The target is a zinc-binding protein from Methanomassiliicoccales, possibly just one domain of it.

Target sequence: MSEEVDVVICSGYSPGARVLRAAVREASKKERIRMVTVAPALAEIPKAVEEMRALAGRCVVVVDGCEGFCGLQTLMRYGVNPVGKLMLNQYAMVSDKAVQLESEKIVKLVQEARSKCGKA

Starting binder: GKKVDLKRLIREEMPKYHDMAEELRRKIEDVADELAEKGLDRIKRVLEFEENGQKVEAHAEVYRDGNYVIVTLRDDEGDDPGIIAAKIPQ

A model of the two together, with the target as the first chain:
Amino acid sequence: MSEEVDVVICSGYSPGARVLRAAVREASKKERIRMVTVAPALAEIPKAVEEMRALAGRCVVVVDGCEGFCGLQTLMRYGVNPVGKLMLNQYAMVSDKAVQLESEKIVKLVQEARSKCGKA
Amino acid sequence: GKKVDLKRLIREEMPKYHDMAEELRRKIEDVADELAEKGLDRIKRVLEFEENGQKVEAHAEVYRDGNYVIVTLRDDEGDDPGIIAAKIPQ
Repeated sequence: MSEEVDVVICSGYSPGARVLRAAVREASKKERIRMVTVAPALAEIPKAVEEMRALAGRCVVVVDGCEGFCGLQTLMRYGVNPVGKLMLNQYAMVSDKAVQLESEKIVKLVQEARSKCGKA
Repeated sequence: GKKVDLKRLIREEMPKYHDMAEELRRKIEDVADELAEKGLDRIKRVLEFEENGQKVEAHAEVYRDGNYVIVTLRDDEGDDPGIIAAKIPQ
């Protein structure tokens, strides 16, 4: 049984942010994932705020690409408690090896999250 | 009314993105200014910049959605959700 997991990510276009998005994309080939970025909600776009509030009823993990924890901080602002959290390694550049490594971590995070959400 | 200064709007009123190259930020600001100047609803641009000695391309799309301006950036491999958004002052 494959239940969709929401993966909330920080926004940006640094090497770390690009590795993050590519890794989530790769993980989505193996697991049902919905990628959600935080910038529209931080700008208070009504649809994005509604989506963020609606995460409270879903199986949610957060993946951040820097020590600013923008993804986690945004979830906390909207009272959403993720069932899993991951901070990527720091990268100076995008590489296939970095994307592969982080993708494997994300797949495991999603599998663990789905198990936790199923027990509830 | 006065034209919306989208360049200033993106720079000053949106959350700062510490993990974005300054050259890319400036180019995005220029695209937003062009959108406002020409009265367009949407612009697509391929933006090139250097990062850690490497040439990088960002496929930028800047568009209006009601009272907001949205920027999406994607690499060559796929779509990214909107990663810069600003509310346009009324």

Nothing here is measured in a lab: the structures and the effect of every change are computed predictions.

The first mutant is D75S, in a binder loop where the aspartate forms a salt bridge with target R25. The replacement is predicted to make the binder hold the target less well. No reliable pose emerges, so the serine's contacts are unknown. It probably gives up the attraction to R25 and offers little in return. The starting binder remains the working design.

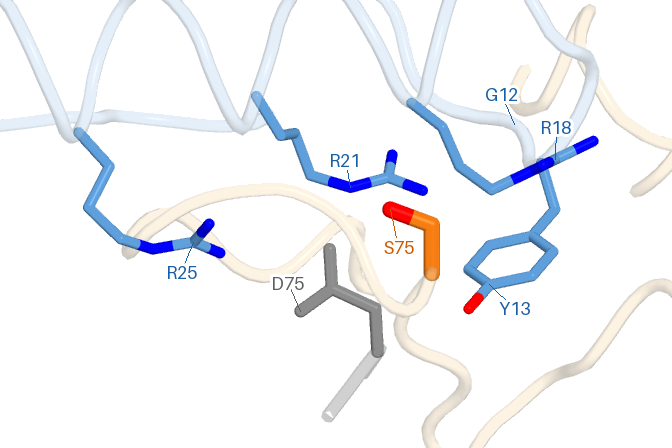
D75S overlaid on the earlier pose near target Y13, R18, R21 and R25, with the old side chain gray, the new one orange and target residues blue. These views use one predicted model apiece and draw its polar contacts as dashes; some don't hold up in repeat predictions, and the text doesn't count them.

Next comes P15A+D19E+Y68E+I84T. Binder P15 has no steady contact, and I84 only grazes target A39. Loop residue D19 packs and hydrogen bonds with target S14, while strand residue Y68 lies against target E44, I45 and P46 and hydrogen bonds to the E44 backbone. Adding these four should weaken binding, by prediction, and the placement becomes uncertain. Trading an aromatic ring for an acid beside E44 is a plausible cost, but the effects can't be separated.

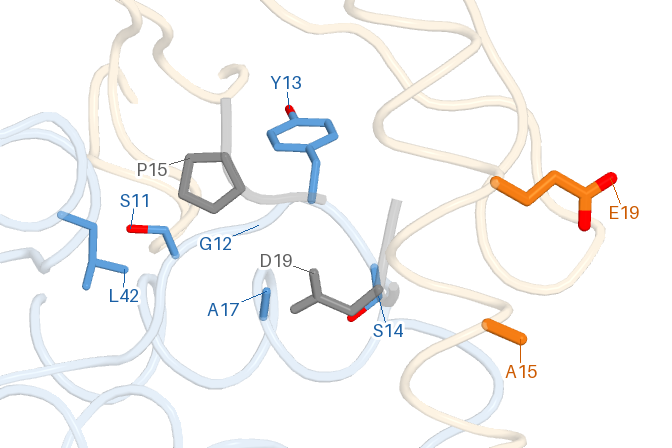
D19E and P15A overlaid on the earlier pose, near target S11, G12, Y13, S14 and L42.

M20F changes a binder loop residue that just brushes target Y13 and S14. In this mutant, predicted recognition is poorer than in the working design. The model finds no dependable complex. Perhaps a rigid ring fits badly where a flexible methionine can adapt.

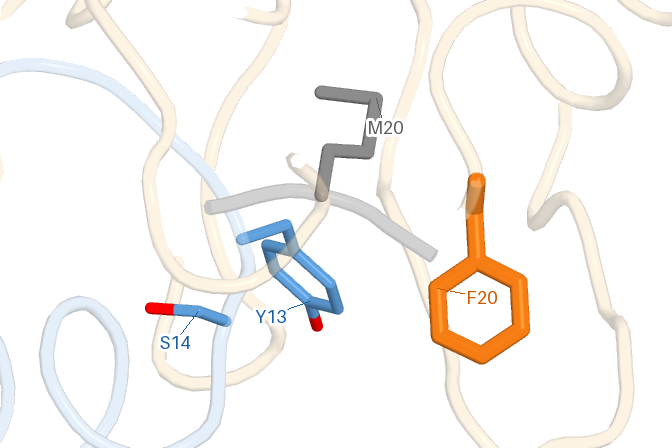
M20F overlaid on the earlier pose, beside target Y13 and S14.

E51K sits in the binder's first strand, where the glutamate packs against target P15 and forms a salt bridge with target R18. The computed result is a worse binder, with no trustworthy pose. Lysine removes the acid that pairs with R18 and brings a like charge near it, which likely explains the loss.

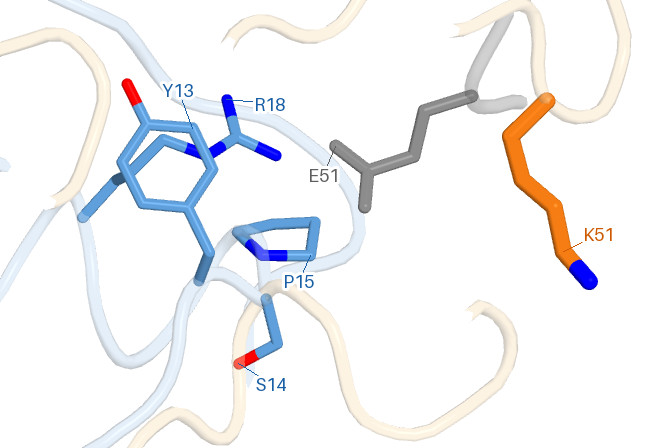
E51K overlaid on the earlier pose, near target P15 and R18.

E22P alters a residue in the binder's second helix that has no consistent target contact. Adding it is expected to tighten binding. The proline makes no steady contact either, but the pose shifts. Binder D75 now hydrogen bonds to target Y13, and I83 makes a backbone hydrogen bond with target S11. Meanwhile binder Y17 leaves target A39, and D19 loses its backbone hydrogen bonds with target S14. The effect looks indirect, perhaps because proline restricts the backbone near the start of the helix and repositions the preceding loop. E22P joins the working design.

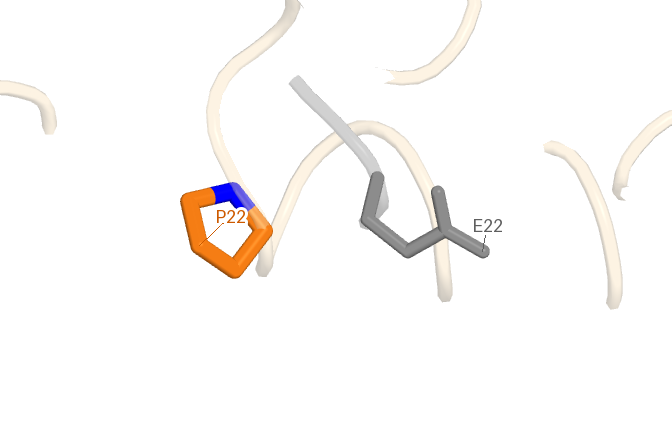
E22P, with no target residue close enough to be drawn.

D75P replaces the binder aspartate that, in this new pose, hydrogen bonds to target Y13. Modelled recognition improves over the working design. The proline packs against Y13, and binder E57 gains a backbone hydrogen bond with that same tyrosine, although binder D79 loses a salt bridge to target R25. Proline offers a nonpolar ring and a stiffer loop, which may be why it makes up for the missing acid where serine, tried before the pose shifted, does not. D75P is kept.

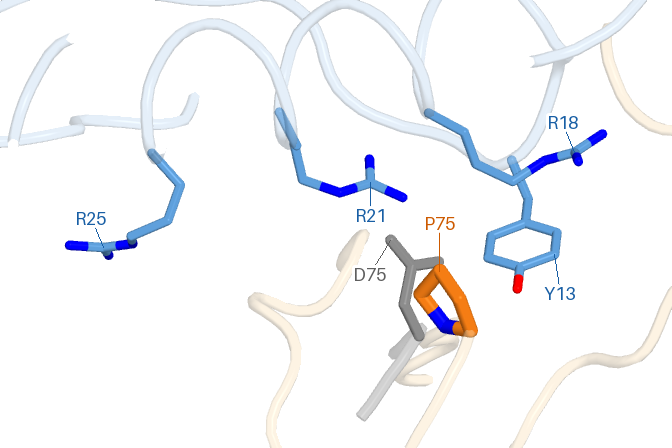
D75P near target Y13, R18, R21 and R25.

L73I swaps a leucine in the binder's third strand that packs against target Y13. The prediction is that it binds less well. Isoleucine still reaches Y13, and binder K16 and D19 pick up contacts along target S11 to Y13. However, binder M20 comes off Y13, Y68 stops packing on target E44, and D80 loses its salt bridge with target R25. The pocket around Y13 seems sensitive to shape as well as hydrophobicity, so leucine stays.

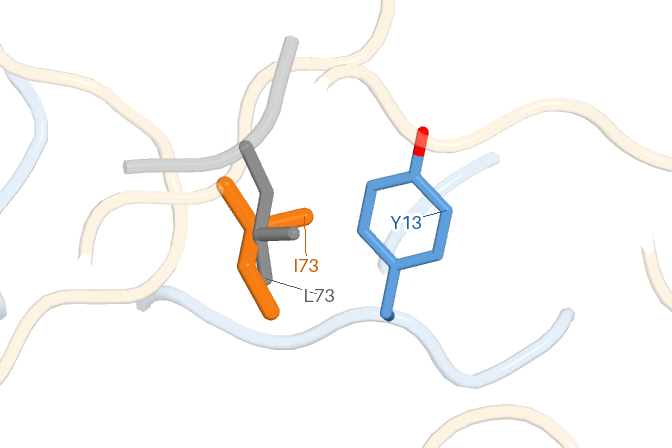
L73I beside target Y13, with the old binder overlaid on the new pose.

Q54E is in the binder's second strand, where glutamine rests against target M93. Adding it should leave predicted binding about the same. Glutamate packs there too, and binder K16 gains a contact with target S11. The two side chains are nearly the same shape, which is probably what matters to M93. The working design keeps Q54 at this stage.

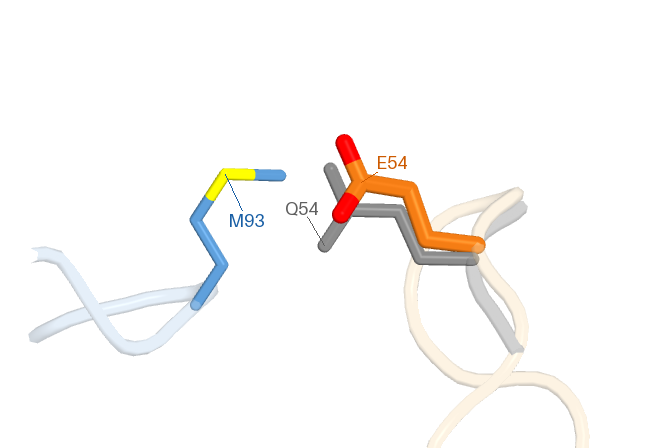
Q54E beside target M93.

Now take E51W+A58L+R74Y+P81D. Binder E51 contacts target P15 and R18, A58 packs against target Y13, R74 makes a backbone hydrogen bond with Y13, and P81 lightly touches target R21. Predicted recognition is far poorer than in the working design, and no convincing pose is found. Losing the partner for R18 and crowding Y13 with a leucine are both reasonable suspects, though neither is tested alone here.

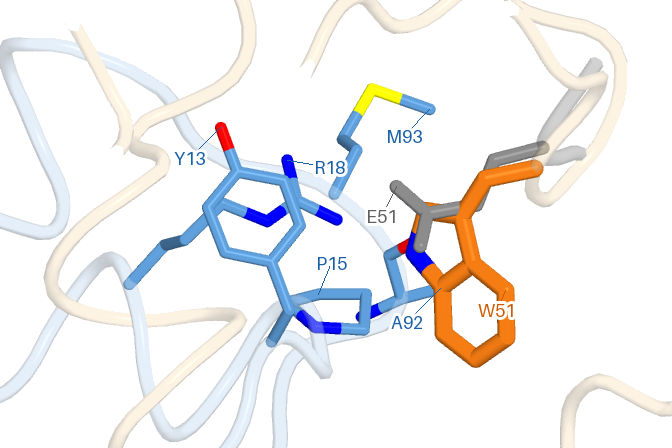
E51W overlaid on the earlier pose, near target Y13, P15, R18, A92 and M93.

In K16A+E51P+Y68D+L73M, all four original binder residues touch the target: K16 at C70, E51 at P15 and R18, Y68 around I45, and L73 at Y13. The set is predicted to make binding much worse, leaving the binder without a well-defined position. Proline removes the acid and may disrupt the first strand, but with several contact sites changed at once, no single cause can be assigned.

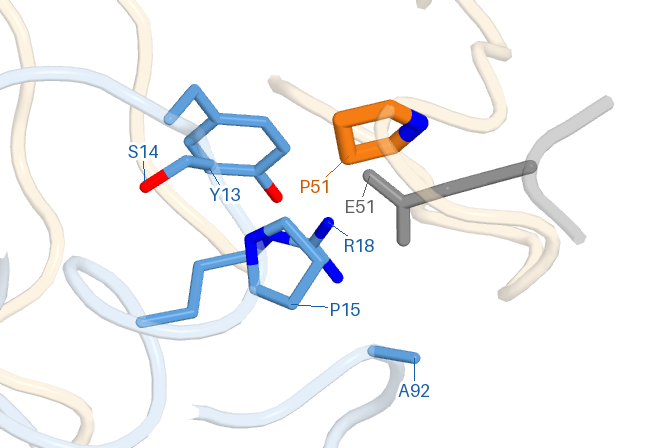
E51P overlaid on the earlier pose, near target Y13, P15 and R18.

The next mutant is L9V+P15R+F49Y+Q54E. In the binder's first helix, L9 has no steady contact and P15 now packs against target L42. On the strands, F49 touches target Y13 and Q54 touches target M93. Adding these is expected to make binding much tighter.

Y49 and E54 keep the same partners, while neither V9 nor R15 holds a steady contact. Binder Y17 gains packing against target S11 and G12, and I83 against target A39, as Y68 stops packing on target E44 and P46. The first helix and its loop may settle more favorably. Q54E alone makes little difference, which points toward the other three or the combination, without singling one out. All four enter the working design.

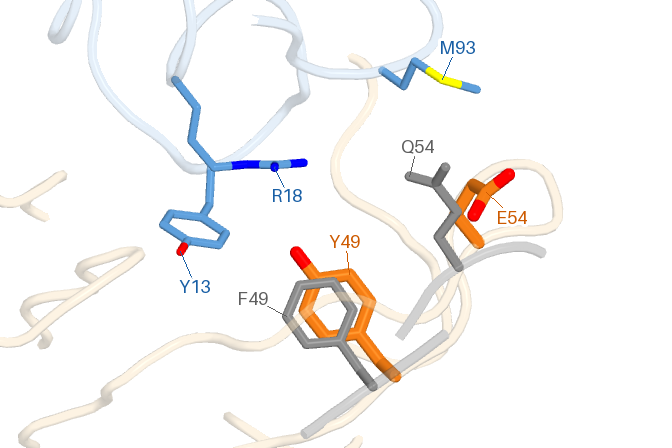
F49Y and Q54E near target Y13, R18 and M93.

E51A trims the binder glutamate that touches target P15 and pairs with target R18. In this mutant, computed recognition is poorer than in the working design. Alanine makes no steady contact, and new packing and hydrogen bonding between binder D19 and target S14 evidently don't compensate. Since alanine adds no opposing charge or bulk, this suggests that the glutamate's own contacts are valuable.

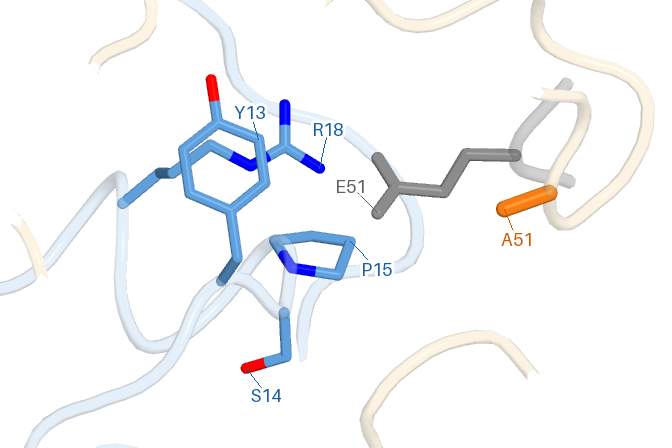
E51A near target Y13, P15 and R18.

E51F+A58E+L73N+P81D changes the binder's partner for target R18, two residues that pack against target Y13 (A58 and L73), and the proline skimming target R21. The model predicts a far worse binder and cannot place it with confidence. Polar groups in the Y13 pocket and the missing salt bridge could each contribute, but their shares are unknown.

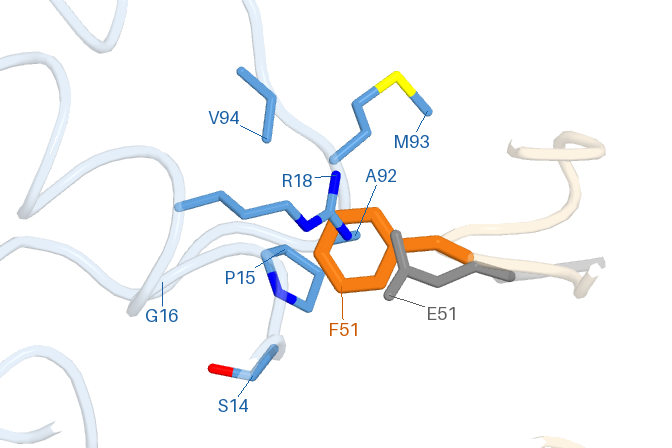
E51F overlaid on the earlier pose, near target P15, R18, A92 and M93.

L24E is in the binder's second helix, where leucine packs against target Y13. Adding it is predicted to weaken binding greatly, and no credible pose remains. A carboxylate is costly to bury, so it probably spoils the nonpolar lining around the tyrosine and may also unsettle the binder's own core.

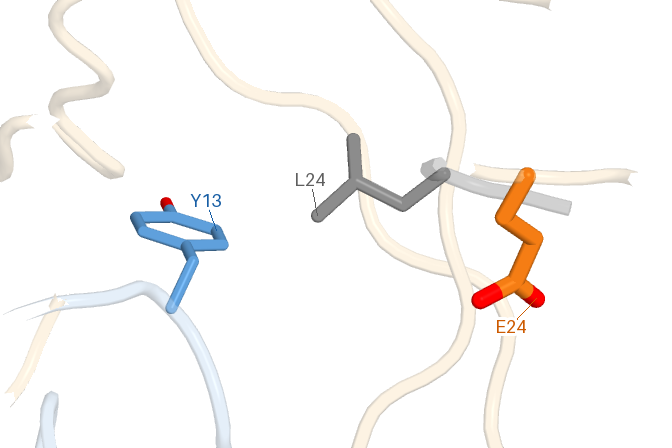
L24E overlaid on the earlier pose, beside target Y13.

H18R changes a binder loop residue lying against target C66. Predicted recognition is about equal to that of the working design. The arginine only grazes target E67 and G68, and the other contacts hold. The contact with C66 appears to contribute little, and the replacement is not carried forward.

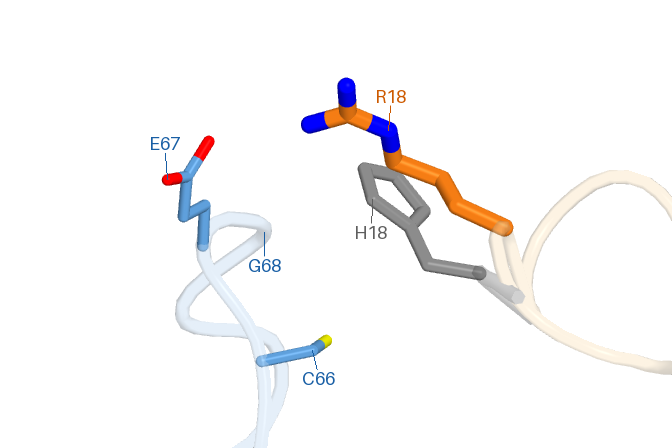
H18R near target C66, E67 and G68.

K16D is in the binder's first helix, where lysine now hydrogen bonds to the backbone of target L42. It is modelled as binding the target less well. Aspartate makes only glancing contact with target S11 and C70. Binder Y17 leaves target G12 and I83 leaves target A39, while D19 hydrogen bonds to target S14 and Y68 returns to target E44 and P46. A short acid can't donate a hydrogen bond to a backbone carbonyl as lysine can, which likely loosens this edge. Lysine stays.

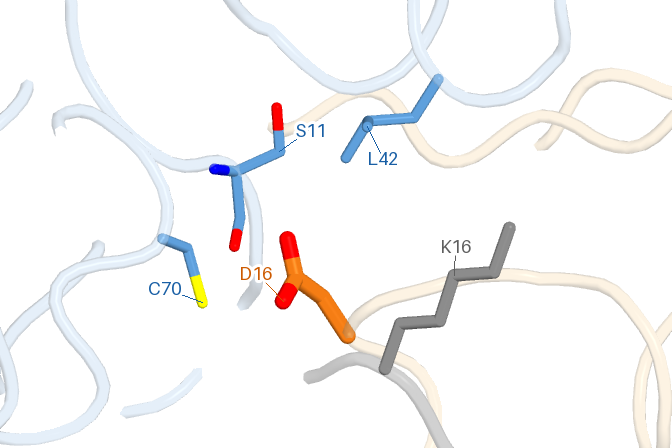
K16D near target S11, L42 and C70.

R74E is in the binder's third strand, at a residue that makes a backbone hydrogen bond with target Y13. Adding it should make binding far weaker, according to the model. Yet the glutamate packs and hydrogen bonds with Y13 and forms a salt bridge with target R21, and binder D19 gains hydrogen bonds with target Y13 and S14. In exchange, binder E57 and P75 lose their hold on Y13, and Y17 loses target G12. The tyrosine may be seated differently, at a cost the new salt bridge can't repay.

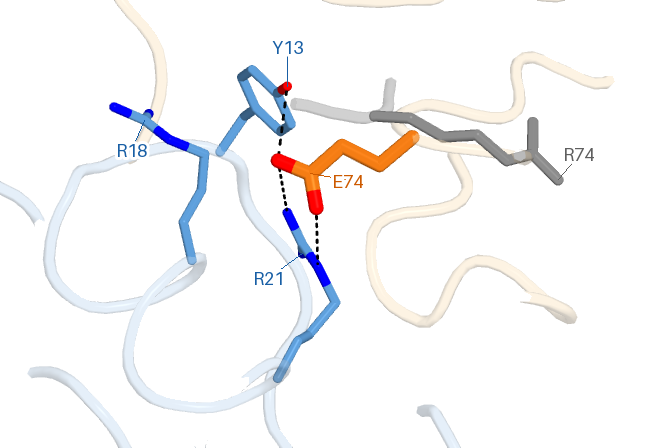
R74E near target Y13, R18 and R21.

E37K reverses a charge in the binder's second helix, at a position with no regular target contact. Computed recognition matches the working design's fairly closely. Lysine makes no steady contact either, so the site is probably too far from the interface to matter, and E37 is retained.

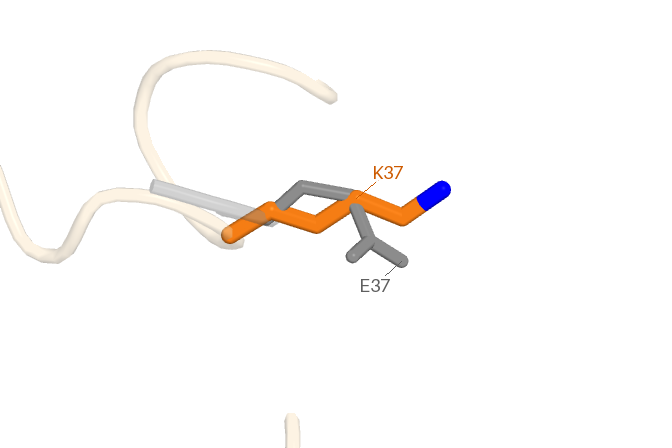
E37K, with no target residue near enough to be drawn.

E51Y puts an aromatic ring in place of the binder glutamate that meets target P15 and R18. It is predicted to make binding far worse, with no reliable pose. As with lysine and alanine, the salt bridge is no longer possible, and the ring's bulk may add to the penalty.

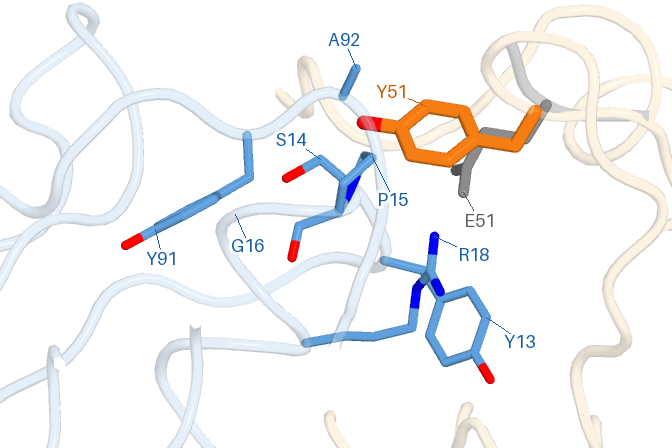
E51Y overlaid on the earlier pose, near target P15, R18, Y91 and A92.

The best design overall carries L9V+P15R+E22P+F49Y+Q54E+D75P. It has a confidently modelled interface and is predicted to bind far better than the starting binder.

Final binder: GKKVDLKRVIREEMRKYHDMAPELRRKIEDVADELAEKGLDRIKRVLEYEENGEKVEAHAEVYRDGNYVIVTLRPDEGDDPGIIAAKIPQ

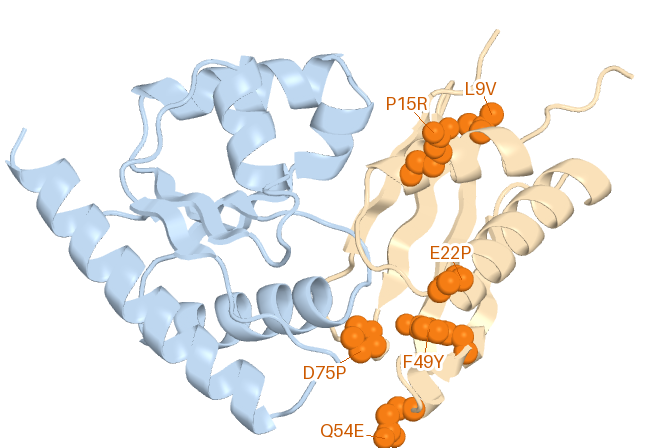
The final complex, with the target pale blue, the binder pale orange and the side chains that differ from the start as orange spheres.

Above all, the predictions favor a snug, largely nonpolar pocket for target Y13. Binder M20, L24, Y49, A58, L73 and P75 line it, and E57 and R74 add backbone hydrogen bonds. They favor methionine over phenylalanine at 20, leucine at 24 and 73, arginine over glutamate at 74, and proline at 75. Proline at 22 also helps, apparently by shaping the binder.

Around that pocket, the predictions favor glutamate at binder 51 to meet target P15 and R18, and lysine at 16 to reach the backbone of target L42. Binder D80 pairs with target R25, Y17 covers target S11, G12 and L42, I83 meets target S11 and A39, and Y68 rests on target I45, though none of these four is tested alone. Binder positions 18, 37 and 54 tolerate the replacements tried.

What to avoid, on these predictions, is a charge in the pocket's nonpolar lining, a change of shape at 20 or 73, the loss of the acid at 51, and any new salt bridge that comes at the expense of the grip on target Y13.